Editing a nanobody against the sulfur carrier protein ThiS

The target is sulfur carrier protein ThiS from Sphingomonadales: MEKPYMAAGRQAQRRLMVYDGTASIRVNGSHRRVRQGMTVAELALELGLEPTRVAVERNLEIVPRSTLAEVVIQDGDDFEIVTFVGGG

The starting nanobody, numbered sequentially rather than by an antibody scheme: EVQLQASGGGFVQPGGSLRLSCAASGYTSSFNPMGWFRQAPGKEREFVSAITSSRRGMTYYADSVKGRFTISRDNSKNTVYLQMNSLRAEDTATYYCAPGSYPNAVDSASGYDYWGQGTQVTVSS

In silico complex, binder last:
Amino acid sequence: MEKPYMAAGRQAQRRLMVYDGTASIRVNGSHRRVRQGMTVAELALELGLEPTRVAVERNLEIVPRSTLAEVVIQDGDDFEIVTFVGGG
Amino acid sequence: EVQLQASGGGFVQPGGSLRLSCAASGYTSSFNPMGWFRQAPGKEREFVSAITSSRRGMTYYADSVKGRFTISRDNSKNTVYLQMNSLRAEDTATYYCAPGSYPNAVDSASGYDYWGQGTQVTVSS
């Protein structure tokens, strides 16, 4: 158990003393841990990408760009994410 | 270091076909997208096609070649192919292949490194 305290500035929910609130995923061949409840659009932003300029495949299926903010990442998800200059 | 060799170019008549190969020494297919670009005299290098390294391999094509060109990958040979059908005079160019790095703008030359020698494709009536 590490850091059983309120993180700076968080008001709506106290963090429990357990770290198992994350999902383990694969992005472009590399492992990454993300918070539970993260969306694919948020993942793109964490990678420094514009969600409007990416193409995403999740578990071998295309994720339509219009749905990226609605798709919640699950433990074990395998992503390939690329970006485009010319809008794809 | 990755060493790339593009081959398979040649002279063809309009409507003909060619198959280009890009063989990589030291390259591993599991980690890099691969792209094909072309450059005609006096023009900038332009995107043709790309394939990603995922198990499925997402493929991308410039609008000018979509439906006529097909990119594919044979991981057992560390080779990427570009099948070019229904060739037109405007397809005349030097064709280059290069590996990219993730995250990668698949349609931009800036997303690719280690450009090798190109292979000439000439389509003439």

Every structure and binding outcome here is a computed prediction, and none comes from an experiment.

The first design puts phenylalanine in place of the binder's Met58, in CDR2, and asparagine in place of its Asp107, in CDR3. Met58 touches the target's Glu57 and Glu80, while Asp107 touches Phe84 and Val85 and hydrogen-bonds to the backbone of Val85 and Gly86. Do these edits make the binder less effective in the model?

Result: No, more effective, and this design becomes the parent, the best so far and the base for further edits. Phe58 meets the target's Glu57 and Ile62, and Asn107 keeps the Phe84 contact and the Val85 bond. The ring may suit greasy Ile62, or shedding a negative charge may suit an acidic surface, but the two edits cannot be judged separately.

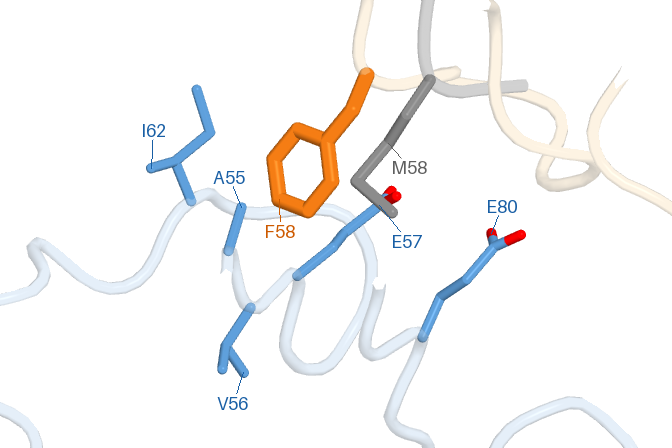
Phenylalanine in place of Met58 near the target's Glu57, Ile62 and Glu80, with the old side chain gray, the new one orange and target residues blue. In every panel, a dashed line is a polar contact in that particular model; the text goes by what most predictions agree on, which may be fewer bonds.

The binder's Ala105, in CDR3, rests against the target's loop at Thr83, Phe84 and Val85. With glycine in its place, is binding predicted to be better or worse?

Result: Worse than the parent. Gly105 only grazes those residues, so alanine's methyl group probably supplies useful packing.

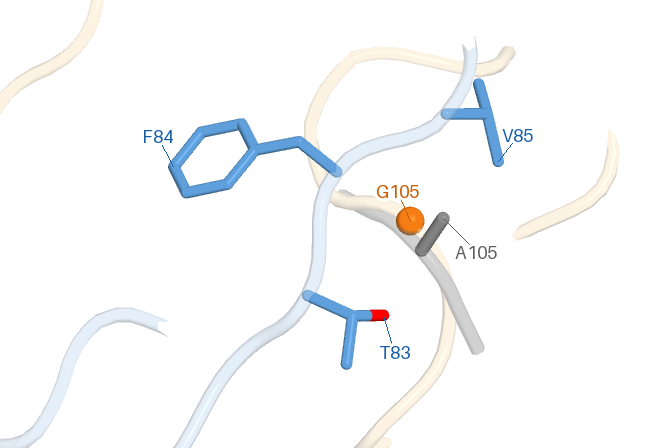
Glycine in place of Ala105, by the target's Thr83, Phe84 and Val85.

In CDR2, Thr52 touches the target's Glu80 and Val82, while Ser54 hydrogen-bonds to Glu57 and, through backbone, to Glu80. Does a design with isoleucine in place of Thr52 and alanine in place of Ser54 gain or lose predicted affinity?

Result: It loses a great deal, and the model cannot place the binder reliably. Removing two hydroxyls beside acidic side chains is a plausible cause, though either edit could be responsible.

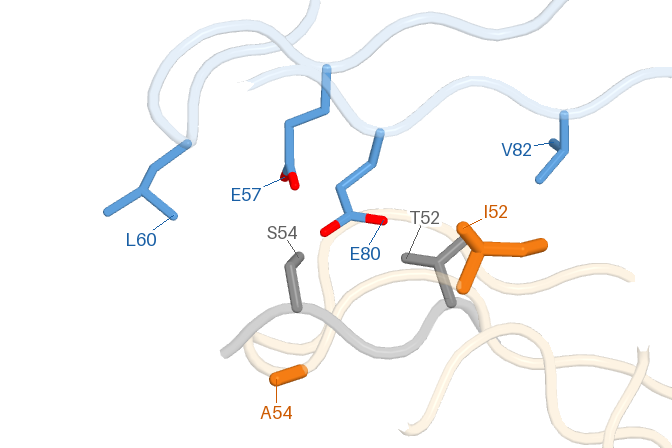
Isoleucine in place of Thr52 and alanine in place of Ser54, near the target's Glu57, Glu80 and Val82.

Can a design with only lysine in place of Thr52, that neighbor of the target's Glu80 and Val82, out-bind the parent in the model?

Result: No, it falls far short, with no dependable binding pose. A positive charge might seem to suit the glutamates, but this spot probably lacks room for a long side chain.

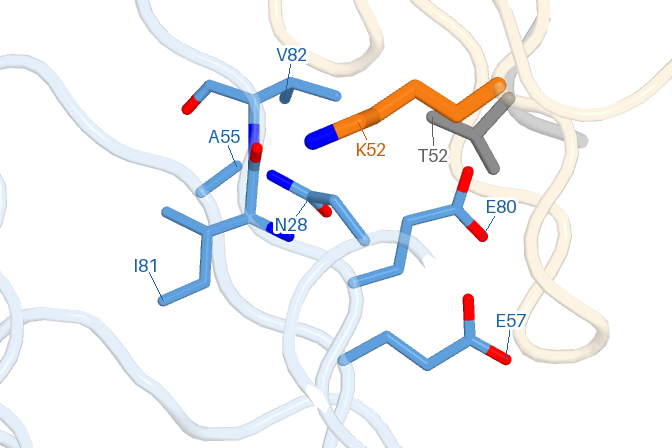
Lysine in place of Thr52, laid onto the parent's pose near the target's Glu57, Glu80 and Val82.

In CDR3, Tyr102 lies against the target's Asn28, Glu80, Ile81 and Val82 and hydrogen-bonds to Glu80. Asn107 touches Phe84 and bonds to the Val85 backbone. Do asparagine in place of Tyr102 and serine in place of Asn107 compromise predicted binding?

Result: Yes, severely, and no convincing complex emerges. Losing the broad aromatic ring could explain it, but the edit at 107 may contribute too.

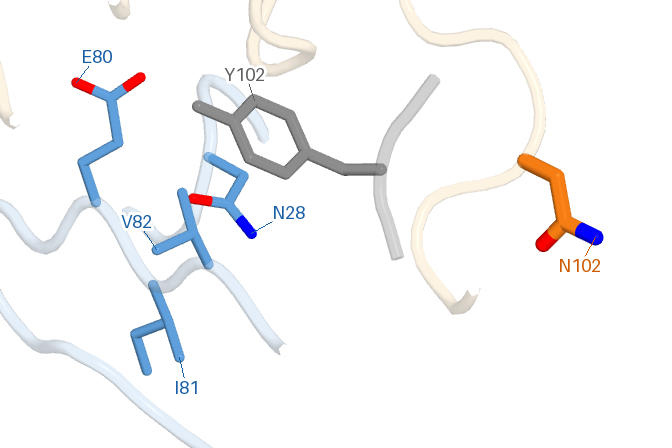
Asparagine in place of Tyr102, laid onto the parent's pose near the target's Asn28, Glu80, Ile81 and Val82.

Pro103, also in CDR3, only brushes the target's Leu49 and Thr83. Would threonine in its place make the modelled binding worse or better?

Result: Worse. Thr103 still brushes Leu49, and the binder's Thr52 gains a hydrogen bond to Glu80. The contacts do not explain the loss; proline may help by stiffening the loop.

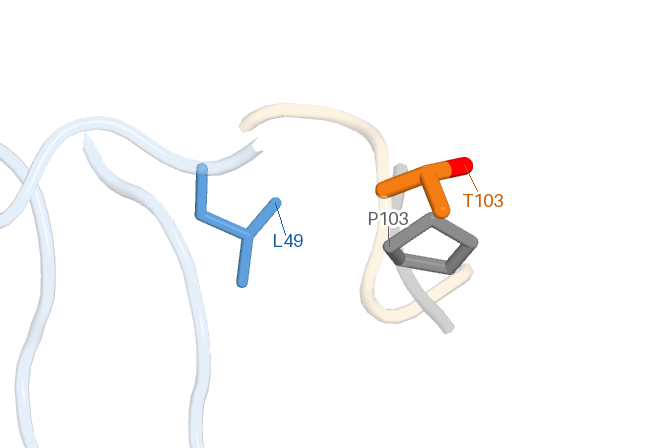
Threonine in place of Pro103, by the target's Leu49.

Ser53, in CDR2, holds the target's Glu80 with both a side-chain and a backbone hydrogen bond. Does glycine in its place leave the binder less effective in the model?

Result: Yes, less effective. Only the backbone bond to Glu80 survives, and although the binder's Ala105 adds a bond to Thr83, the missing hydroxyl seems to matter more.

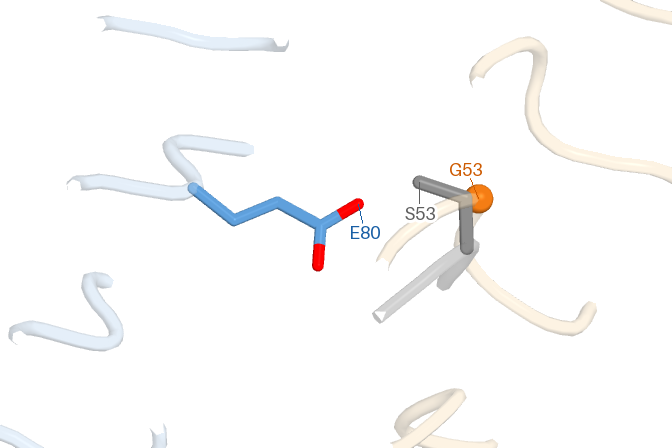
Glycine in place of Ser53, by the target's Glu80.

Gly100, in CDR3, makes no lasting contact with the target. Is a design with methionine in its place expected to bind better or worse than the parent?

Result: Better, and it becomes the parent. Met100 reaches Val82 on a target strand, probably adding hydrophobic packing where glycine offered none. The binder also shifts: in CDR1, Pro33 settles against the target's Asn28 and Glu80, and Asn32 bonds to the Asn28 backbone, while Phe31 leaves Asn28 and Gly29.

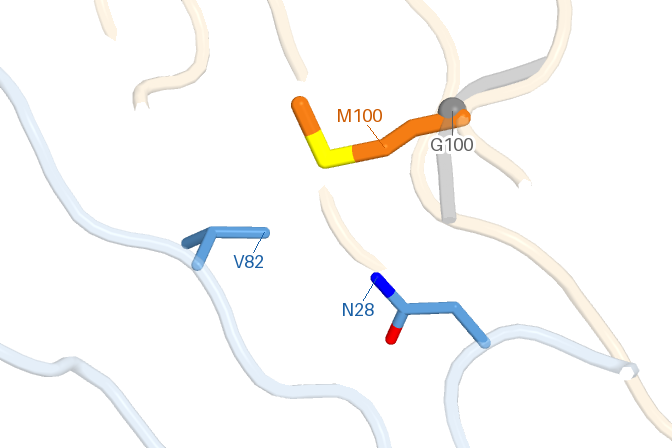
Methionine in place of Gly100 near the target's Asn28 and Val82, with the old binder laid onto the new pose.

Ser53 now makes backbone hydrogen bonds to the target's Glu57 and Glu80 and keeps its side-chain bond to Glu80. Asn104, in CDR3, pairs backbone to backbone with the target's Thr83. With arginine in place of Ser53 and valine in place of Asn104, is affinity predicted to rise or fall?

Result: It falls sharply, and the binder's placement becomes uncertain. Arginine may crowd the glutamates, or branched valine may strain the CDR3 backbone; this design cannot tell us which.

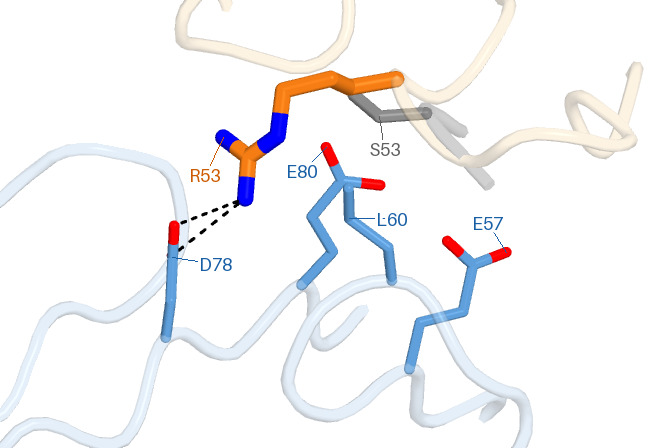
Arginine in place of Ser53, near the target's Glu57, Leu60, Asp78 and Glu80.

Phe31, in CDR1, leans on the target's Leu60. Can serine in its place give a design predicted to out-bind the parent?

Result: No, it falls well short. Ser31 just skims the target's Arg26, Asn28, Gly29 and Glu80, and the binder's Ser53 and Ser54 lose their backbone bonds to Glu57. In this parent, the ring may help keep CDR2 seated.

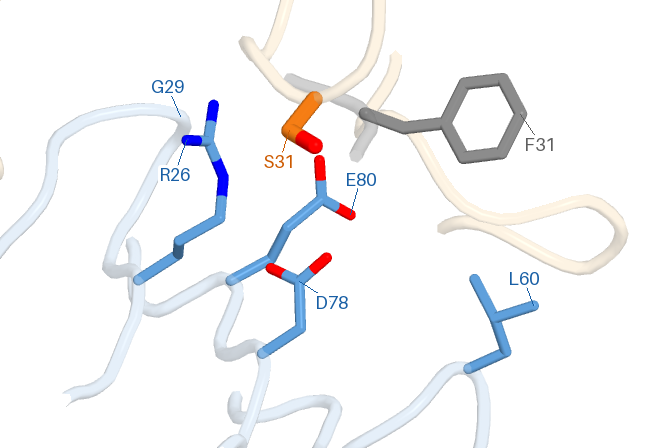
Serine in place of Phe31, near the target's Arg26, Gly29, Leu60 and Glu80.

The binder's Ser54 touches the target's Glu57 and Leu60, with side-chain and backbone hydrogen bonds to Glu57. Does aspartate in its place compromise binding in the model?

Result: Yes, badly, leaving no trustworthy pose. Aspartate replaces a hydrogen-bond donor with a negative charge, which Glu57 would likely repel.

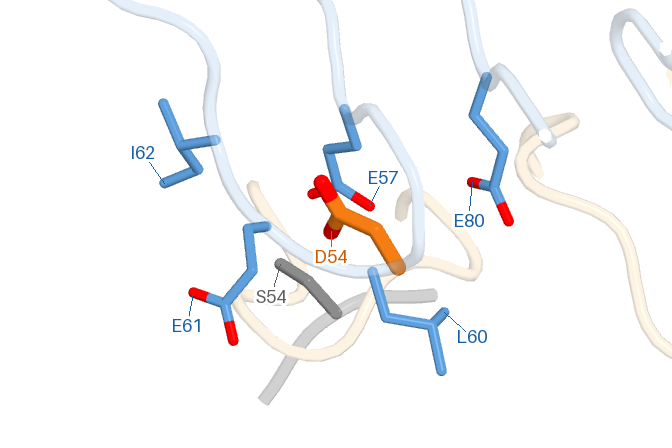
Aspartate in place of Ser54, laid onto the parent's pose near the target's Glu57, Leu60 and Glu80.

The binder's Asn104 meets the target only through its backbone bond with Thr83. Would glycine in its place make predicted binding worse or better?

Result: Better, and this design is the new parent. The Thr83 bond stays, the binder's Tyr102 gains a backbone bond to Asn28, and Asn107 comes against Val85, though Pro103 leaves Asn28. Glycine allows backbone angles that other residues resist, which may let CDR3 settle more comfortably.

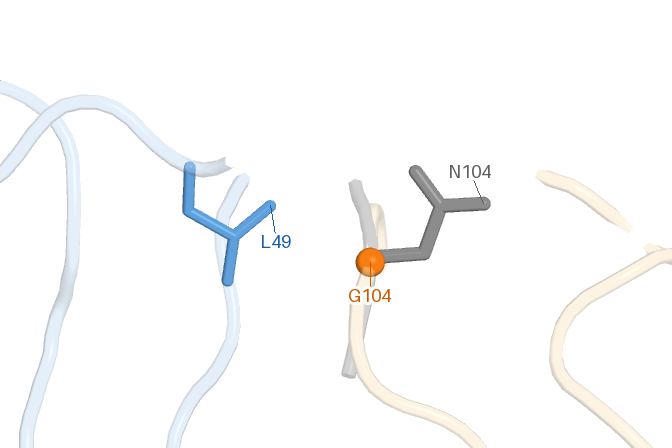
Glycine in place of Asn104, near the target's Leu49.

Met100 sits against the target's Val82. Is the binder expected to be less effective with serine in its place?

Result: Yes, much less effective. Ser100 has no stable contact and the binder shifts, taking its Pro33 off the target's Asn28 and Glu80 and its framework Phe47 off Phe84. Both glycine and serine fare worse than methionine here, suggesting that hydrophobic reach helps set the pose.

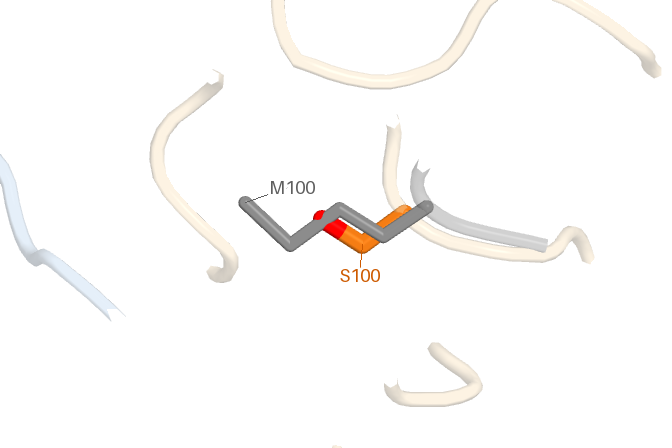
Serine in place of Met100, with the old binder laid onto the new pose and no target residue close enough to draw.

The binder's Pro103 now touches Leu47 in a target helix. Would histidine in its place bind better or worse in the model?

Result: Far worse than the parent. His103 finds no steady partner, and the pose moves, costing the binder's Pro33 its contacts with Asn28 and Val82, and Phe47 its contact with Phe84. As with threonine, the loop may miss proline's rigidity.

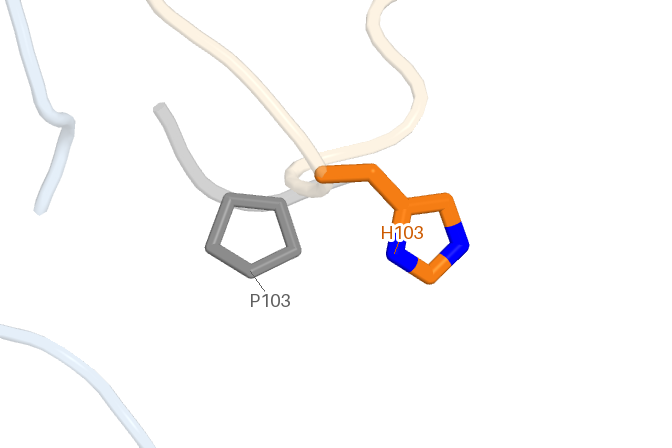
Histidine in place of Pro103, with the old binder laid onto the new pose and no target residue close enough to draw.

The next design combines histidine in place of Pro103, which touches the target's Leu47, with glycine in place of Ala105, which touches Thr83 and Val85. Does it gain or lose predicted affinity?

Result: It loses heavily. His103 again lacks a partner, Gly105 scarcely reaches the target, and the binder shifts, although its Tyr102 gains contacts with Asn28 and Glu80. Histidine alone causes a large loss, and the added flexibility of glycine does not rescue it.

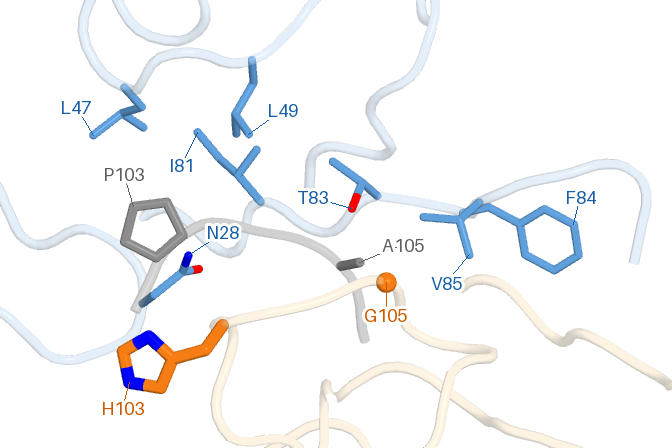
Histidine in place of Pro103 and glycine in place of Ala105, near the target's Leu47, Leu49, Thr83 and Val85.

The binder's Ser53 still hydrogen-bonds to the target's Glu57 and Glu80. Can leucine in its place beat the parent's predicted binding?

Result: No, it falls far below. Leu53 keeps only the backbone bond to Glu80, and the binder's Tyr102 loses its bond to Asn28. Like glycine, leucine has no hydroxyl to offer, and its greasy bulk probably suits the acidic surroundings poorly.

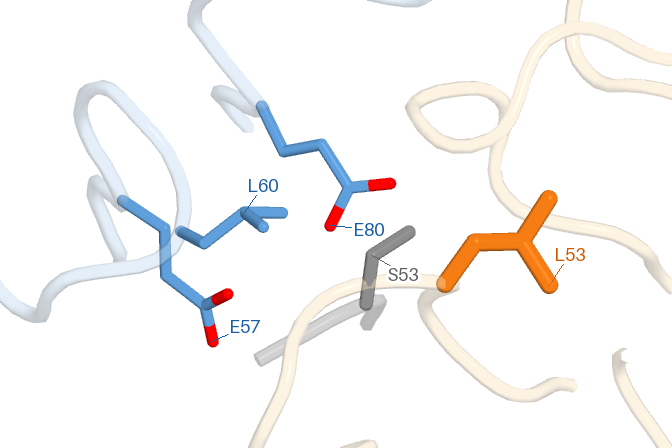
Leucine in place of Ser53, near the target's Glu57, Leu60 and Glu80.

In the current parent, Phe31 only grazes the target's Glu80. Does serine in its place compromise predicted binding this time?

Result: No, binding is about the same, and the parent stays. Ser31 hydrogen-bonds to Glu80. The same edit was very costly before Gly104 arrived, when the ring leaned on Leu60, so its effect seems to depend on how the rest of the binder sits.

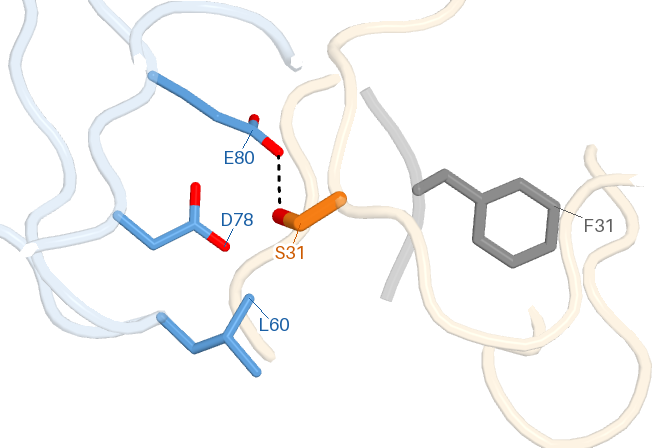
Serine in place of Phe31, near the target's Leu60, Asp78 and Glu80.

Would leucine in place of Phe31, with its faint touch on the target's Glu80, make the modelled binding worse or better?

Result: Neither, so the parent is kept. Leu31 contacts the target's Leu60 to no clear benefit. In this parent, position 31 appears to accept aromatic, aliphatic and small polar side chains alike.

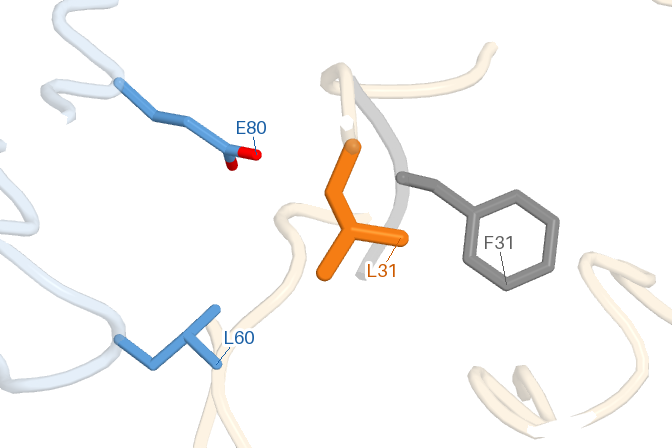
Leucine in place of Phe31, near the target's Leu60 and Glu80.

The best design overall carries Phe58, Met100, Gly104 and Asn107. It is predicted to bind far better than the start, with a confidently modelled interface.

Its sequence is: EVQLQASGGGFVQPGGSLRLSCAASGYTSSFNPMGWFRQAPGKEREFVSAITSSRRGFTYYADSVKGRFTISRDNSKNTVYLQMNSLRAEDTATYYCAPMSYPGAVNSASGYDYWGQGTQVTVSS

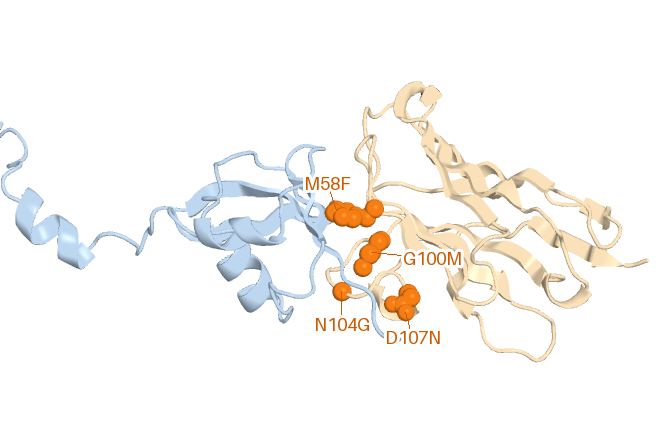
The whole final complex, with the target pale blue, the binder pale orange and side chains that differ from the start as orange spheres.

Against the target's acidic Glu57 and Glu80, the predictions favor small hydroxyl-bearing side chains in CDR2: Thr52, Ser53 and Ser54. Every design that alters them fares worse, so avoid bulk, charge of either sign and loss of the hydroxyls there.

Along the target's Val82 to Val85, the predictions favor hydrophobic packing combined with backbone hydrogen bonds. The binder's Met100 and Pro33 cover Val82, Phe47 meets Phe84, and Tyr60 and Val106 touch both, though of these only position 100 was varied. Gly104 and Val106 pair with the target's Thr83 backbone, and Ala105 rests on Thr83 and Val85. Avoid shrinking the side chains at 100 or 105.

The predictions also favor a CDR3 with rigid proline at 103 and flexible glycine at 104. Tyr102, Phe58 and Asn107 are worth keeping, although their positions were only edited in pairs. Position 31 is tolerant in the final design, but that tolerance should not be assumed in another parent.